Researcher: What surface does this nanobody cover?

Modeller: A patch of strands, loops and helical residues on a DUF35 domain-containing protein from Kocuria. All structures and effects on binding here are computed predictions, not laboratory measurements.

Researcher: The target sequence is MVIEVELREWEQQCCGEPFRIGSTVTWKLVARDPGEDSGRPVPGYWAEHHDQTPEHVPHLPVTGVVRSAQALHYAFDEGANPGEMIIRPGSEVAVELDAVPGAGTQLPGCTREHEVLAYRVQLEVADDAVLPVYVPDE

The starting nanobody is ELQLVESGGGLVQAGGSLTVSCAASGFTSDNDVQGWSRQAPGKERELVAYIVPNGFTKYEDTVKGRFTISRDNAKNTLYLQMNSLKPEDTAMYYCARRNADDLDKRYWGQGTQVTVSG

A model of the two together, with the target as the first chain:
Amino acid sequence: MVIEVELREWEQQCCGEPFRIGSTVTWKLVARDPGEDSGRPVPGYWAEHHDQTPEHVPHLPVTGVVRSAQALHYAFDEGANPGEMIIRPGSEVAVELDAVPGAGTQLPGCTREHEVLAYRVQLEVADDAVLPVYVPDE
Amino acid sequence: ELQLVESGGGLVQAGGSLTVSCAASGFTSDNDVQGWSRQAPGKERELVAYIVPNGFTKYEDTVKGRFTISRDNAKNTLYLQMNSLKPEDTAMYYCARRNADDLDKRYWGQGTQVTVSG
């Protein structure tokens, strides 16, 4: 089965190994809010690399094969406060990648008004893979 | 109200050292990514360094070994220690801060000028 995994750009740049389409990866996954997935054909997950997920929130290692990867670009507008930049609603642009860089590599084209904040990965996992369940924040 | 204010910029001779600071007001999260960017005249703003919630640091290749990012959570202040300064380091230095899990907002300071003369 194929699952959707989002990697925060800063986590990948901190501690992520580089990978490409066809790579086998093992990531600690946390389930996304099902409301965020309501318009999507596949379940969504976050990858976390820093052991900062509370013990009561399900998180576990999942191994799979990378089938696609996209850099998620966002636009920002000035907010009401000095120095505040607010994401422009609907500005996400997904750019296909053959490979995702690891620690020490920054994608070109990032400015104060436009940045890559995450990677979206389609990960093929075994049909019997154990996946984390979603637990709402209280 | 949330605000970032840089200080400590100035004129320094090549080979010298300088520390810039970023005082944060109103930020209460311990889950923020904090960093420094710089912009020279006629160039795009570029990332210099950042520190993530667990304390891991990342540096642009041209500053590795010369610059050190650090933070003092008790004072809510971010630092950039710059050693072995080169004329190419001349730029306006900006601090930036955002929540690691909330991508909706980012905050930038107004900048502090660092000028390195040969």

Numbering runs sequentially along each chain. What do the binder replacements Phe56Leu in CDR2 and Arg106Trp in CDR3 do?

Modeller: Predicted binding is about the same, so the parent sequence, the best so far, stays. Leu56 still touches target Cys14. Trp106 keeps the backbone hydrogen bond to target Met85 and trades a salt bridge with target Glu115 for packing against Met85, which may compensate.

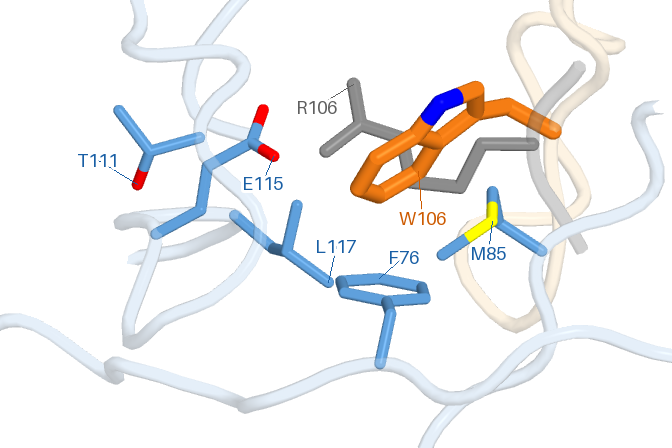
Arg106Trp near target Phe76, Met85 and Glu115, with the old side chain gray, the new one orange and target residues blue. Dashes in these pictures mark polar contacts in a single prediction; the text goes by what most predictions agree on, which may be fewer bonds.

Researcher: And Phe56Ile with Asp101Glu in CDR3?

Modeller: This mutant is a better predicted binder and becomes the parent sequence. Ile56 keeps the contact with target Cys14. The longer Glu101 retains a backbone hydrogen bond to target Arg8, with packing in place of a salt bridge. These contacts don't clearly explain the gain.

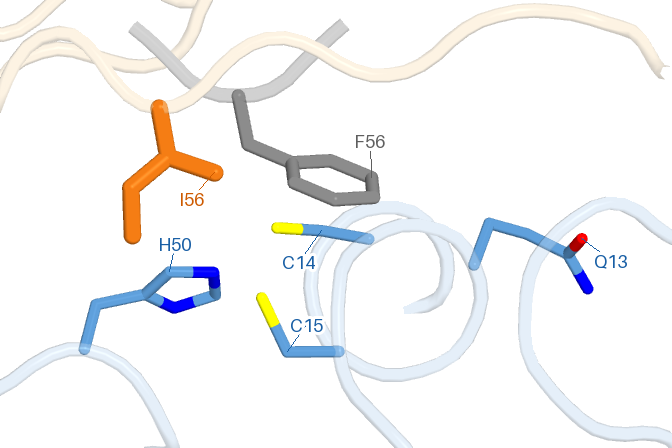
Phe56Ile beside target Cys14, Cys15 and His50.

Researcher: What about Arg98Tyr in CDR3?

Modeller: It is predicted to stabilize the complex and is carried forward. A salt bridge to target Glu9 gives way to packing against target Trp10, whose broad indole ring plausibly suits an aromatic neighbour. Binder Arg45 also gains a salt bridge to target Glu115.

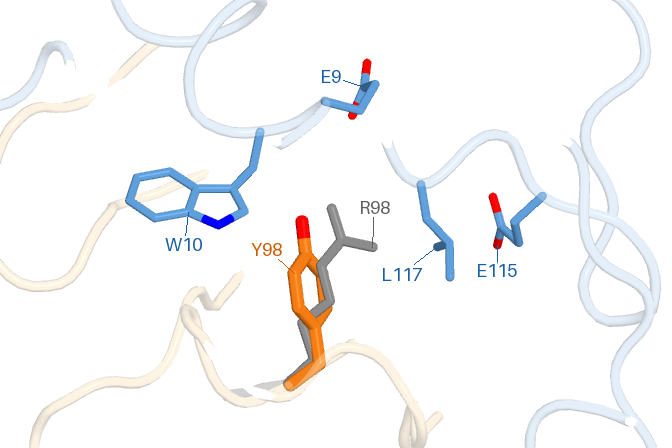
Arg98Tyr with target Glu9 and Trp10.

Researcher: Tyr50Val in CDR2 with Tyr107Arg in CDR3?

Modeller: A far poorer predicted binder, so it is dropped. Tyr50 lies against target Gln13 and Cys14 and hydrogen-bonds to their backbone, whereas the short valine makes no steady contact. Arg107 swaps tyrosine's hydrogen bond and packing with target Glu84 for a salt bridge, and binder Leu2 loses target Asn81. Either replacement could be responsible.

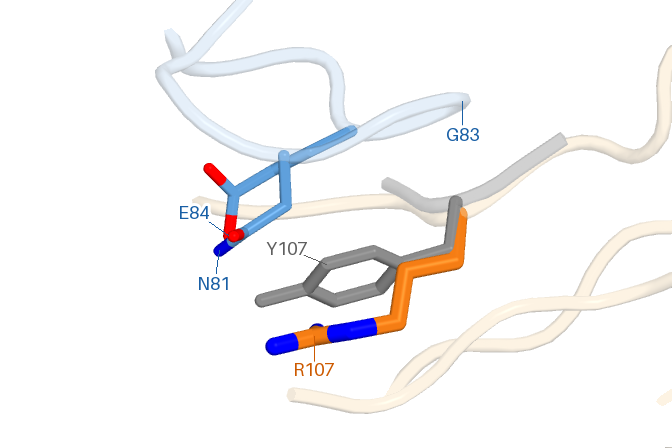
Tyr107Arg near target Asn81, Gly83 and Glu84.

Researcher: How does Asp104Val in CDR3 fare?

Modeller: Predicted stability is essentially unchanged, and Asp104 stays. Valine loses the packing against target Ile87 but keeps the backbone-to-backbone hydrogen bond, suggesting that the main chain matters most here.

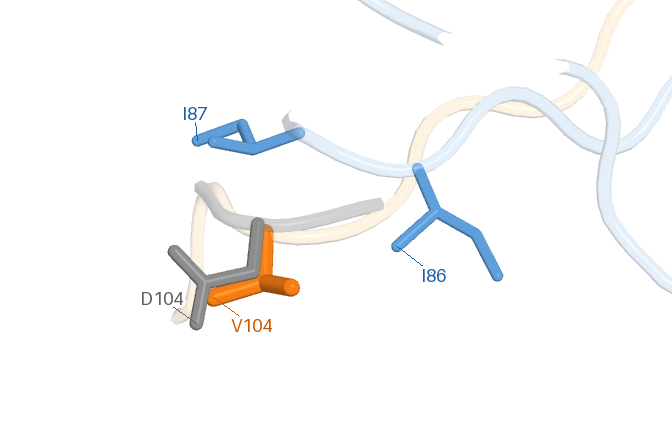
Asp104Val beside target Ile86 and Ile87.

Researcher: Lys58Trp in CDR2, with the reversal Glu101Asp?

Modeller: The pair is about neutral for predicted binding and isn't kept. Lys58 hydrogen-bonds to the backbone of target Cys14; tryptophan bonds to that of Gln13 instead and rests against target Gln13, Cys14 and Gly104. Asp101 regains its salt bridge with target Arg8, while binder Val52 and Ile56 lose Cys14. Gains and losses may cancel.

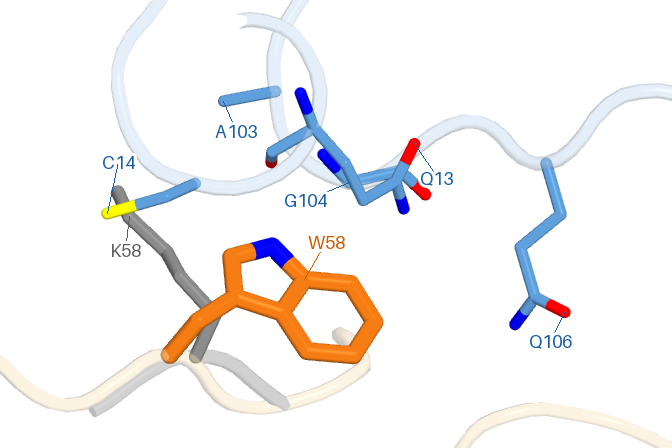
Lys58Trp among target Gln13, Cys14 and Gly104.

Researcher: What follows from Asn54Glu in CDR2 with Tyr98Glu?

Modeller: They are predicted to destabilize the complex greatly, and are discarded. Glu54 touches target His50 and Gln52 but lacks asparagine's hydrogen bond to the His50 backbone. Glu98 hardly reaches target Trp10, and binder Arg45 loses its salt bridge. A carboxylate is probably a poor substitute for a ring beside that tryptophan.

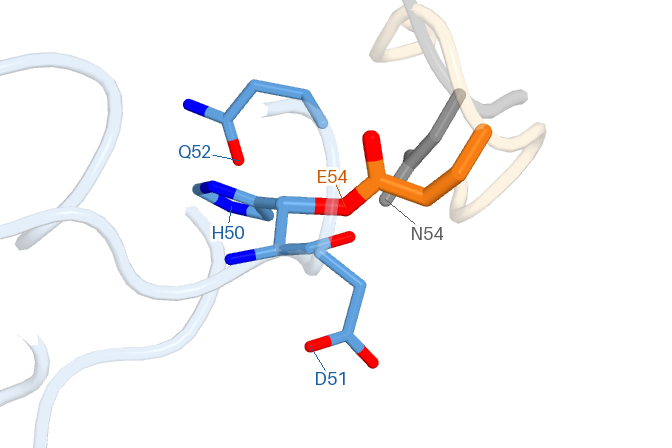
Asn54Glu with target His50, Asp51 and Gln52.

Researcher: Leu103Val and Lys105Tyr, both in CDR3?

Modeller: That mutant is a poorer predicted binder, so the parent sequence stands. Leu103 spans target Arg8 and Leu117, while the shorter valine reaches only Leu117. Tyr105 keeps lysine's contact with target Ile86 and adds Glu84, but binder Leu47 loses its hydrogen bond to target Gln106. Reduced reach at 103 is one possible cause.

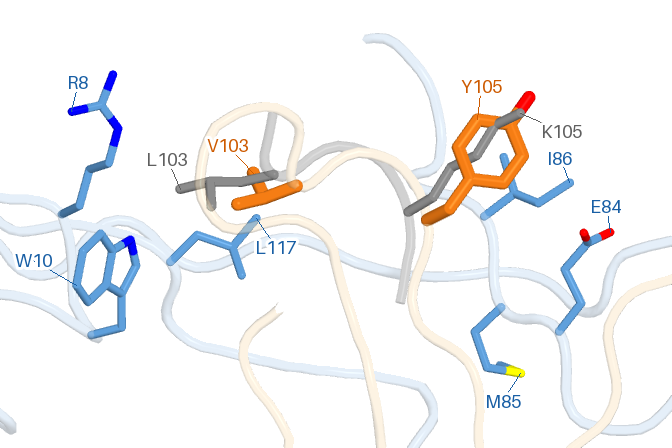
Leu103Val and Lys105Tyr near target Arg8, Glu84, Ile86 and Leu117.

Researcher: And Ile56Trp with Tyr107Asn?

Modeller: The complex is predicted to be strongly destabilized, and neither is kept. Despite its size, Trp56 only grazes target Cys14 and Cys15, where isoleucine packs. Asn107 loses tyrosine's hydrogen bond and packing with target Glu84, and the binder's N-terminus lets go of target Asn81 and Pro82.

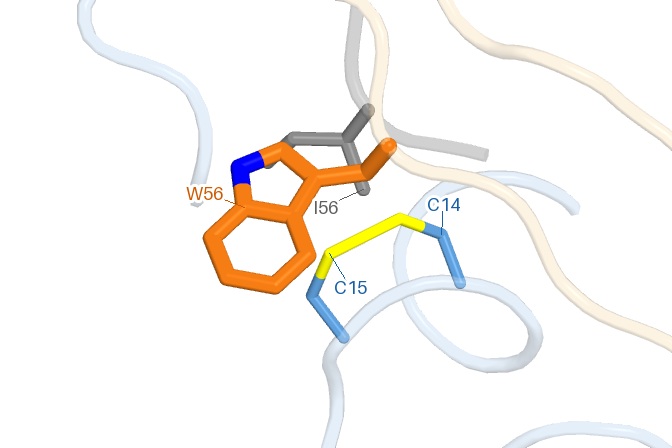
Ile56Trp beside target Cys14 and Cys15.

Researcher: What about Ile56Leu with Arg106Phe?

Modeller: Together they make a poorer predicted binder, which is set aside. Leucine, branching differently from isoleucine, merely brushes target Cys14 and Cys15. Phe106 sits against target Phe76, Cys110 and Leu117, but target Glu115 loses its salt bridges to both binder positions 106 and 45, a likely cost.

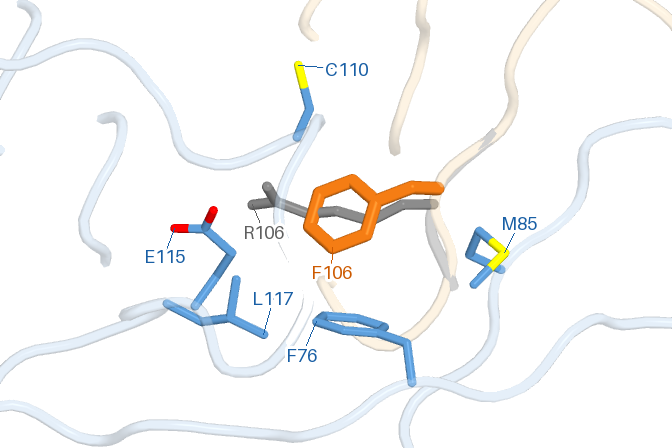
Arg106Phe among target Phe76, Cys110, Glu115 and Leu117.

Researcher: Tyr98Ile with Arg106Tyr?

Modeller: This pair is predicted to destabilize the complex, so the parent sequence remains. Ile98 loses the ring's contact with target Trp10. Tyr106 keeps the backbone bond to target Met85 and the contact with Phe76, but cannot form a salt bridge with Glu115. Both losses may contribute.

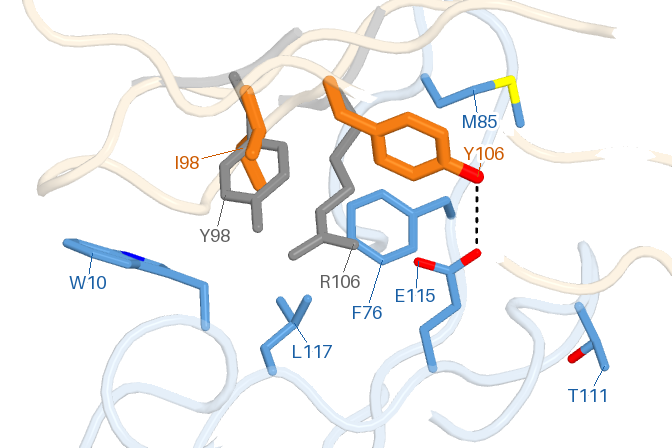
Arg106Tyr and Tyr98Ile with target Trp10, Phe76, Met85 and Glu115.

Researcher: How about Lys58Arg alone?

Modeller: It makes no appreciable difference to predicted binding and isn't adopted. Arginine, also long and positive, preserves the hydrogen bond and packing with target Cys14. Losing target Ala103 seems to cost little.

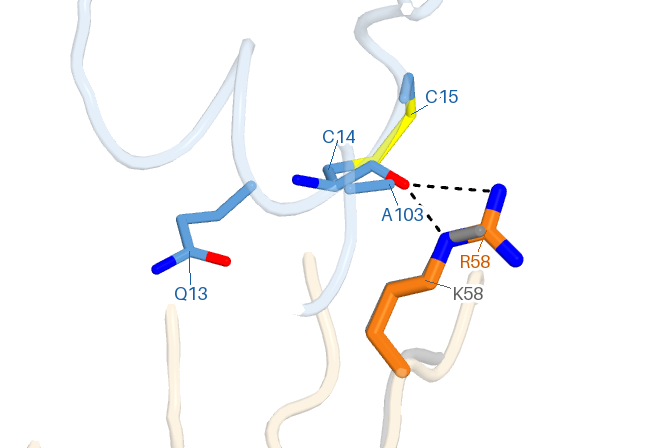
Lys58Arg near target Cys14 and Ala103.

Researcher: Val33Trp in CDR1 with Arg106Leu?

Modeller: A much poorer predicted binder results, and it is dropped. In the parent sequence, Val33 touches target Trp10 and Arg106 pairs with target Glu115. The mutant cannot be placed reliably on the target, so its contacts are unknown. Crowding by the bulky Trp33 is only a guess.

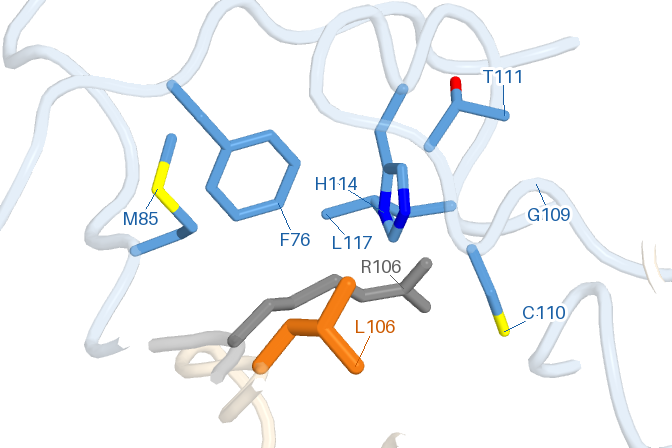
Arg106Leu with target Phe76, Met85 and Leu117.

Researcher: And Lys105Met with Arg106His?

Modeller: These are predicted to destabilize the complex severely and aren't retained. Met105 keeps target Ile86 and adds Glu84, but the shorter, mostly neutral His106 loses target Glu115. The binder shifts, and its N-terminus leaves target Asn81 and Pro82, so the cost may extend beyond one salt bridge.

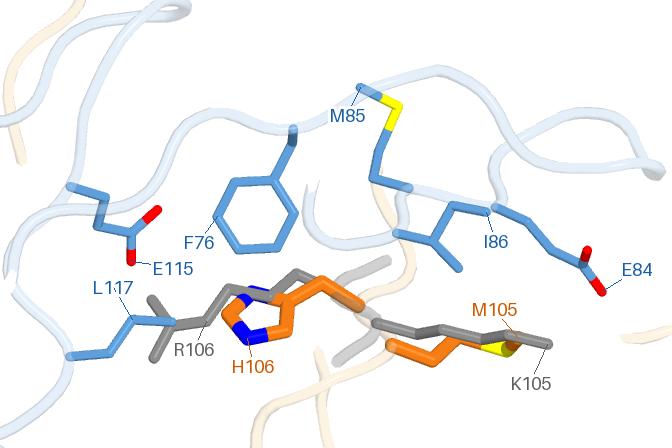
Arg106His and Lys105Met near target Phe76, Glu84, Ile86 and Glu115.

Researcher: What do Tyr50Met and Lys58Tyr do?

Modeller: They are predicted to stabilize the complex, and both are kept. Each position gives up hydrogen bonding to the target backbone. Met50 packs against target Trp10 and Gln13, while Tyr58 covers target Cys14 and Ala103 and adds Gly104. Binder Ile56 loses target Cys14 and Cys15, but the framework gains contacts with target Pro108 and Arg112. Better packing may outweigh the lost bonds, though neither replacement can be credited alone.

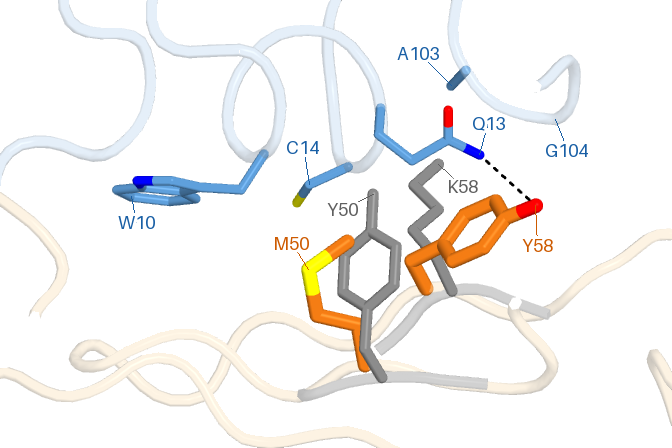
Lys58Tyr and Tyr50Met among target Trp10, Gln13, Cys14, Ala103 and Gly104.

Researcher: Which design is best overall?

Modeller: That mutant, a far better predicted binder than the start, with a confidently modelled interface. It carries Tyr50Met, Phe56Ile, Lys58Tyr, Arg98Tyr and Asp101Glu.

Its sequence is ELQLVESGGGLVQAGGSLTVSCAASGFTSDNDVQGWSRQAPGKERELVAMIVPNGITYYEDTVKGRFTISRDNAKNTLYLQMNSLKPEDTAMYYCARYNAEDLDKRYWGQGTQVTVSG

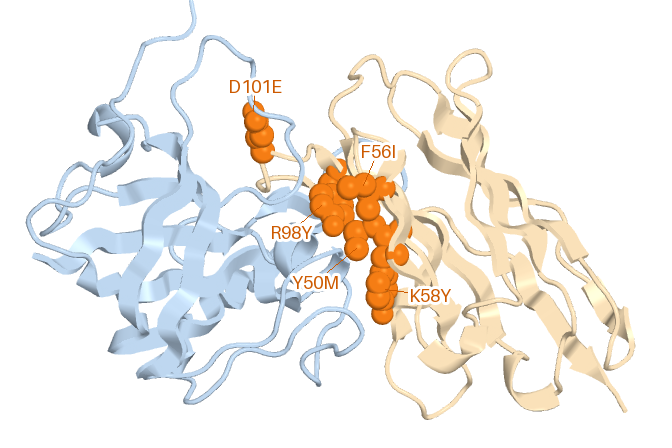
The final complex, with the target pale blue, the binder pale orange and side chains that differ from the start as orange spheres.

Researcher: So what does this target want from a binder?

Modeller: The predictions favor uncharged packing around target Trp10, from binder Val33, Met50 and especially Tyr98, the only gain isolated to one replacement. Near target Cys14, they favor Tyr58 paired with Met50. Ile56 is favored together with Glu101.

CDR3 and the adjoining framework bond backbone to backbone with target Ile87, Met85 and Gly83 through positions 104, 106 and 108. Position 104 tolerates valine. Around it, the predictions favor Leu103 for reach, Tyr107 against target Glu84, and positive Arg106 opposite target Glu115, although tryptophan at 106 breaks even alongside Phe56Leu.

They argue against valine at 50 or 103, tryptophan at 33 or 56, glutamate at 54, and removing the ring at 98 or 107. Those warnings come from paired replacements, so each position's share remains uncertain.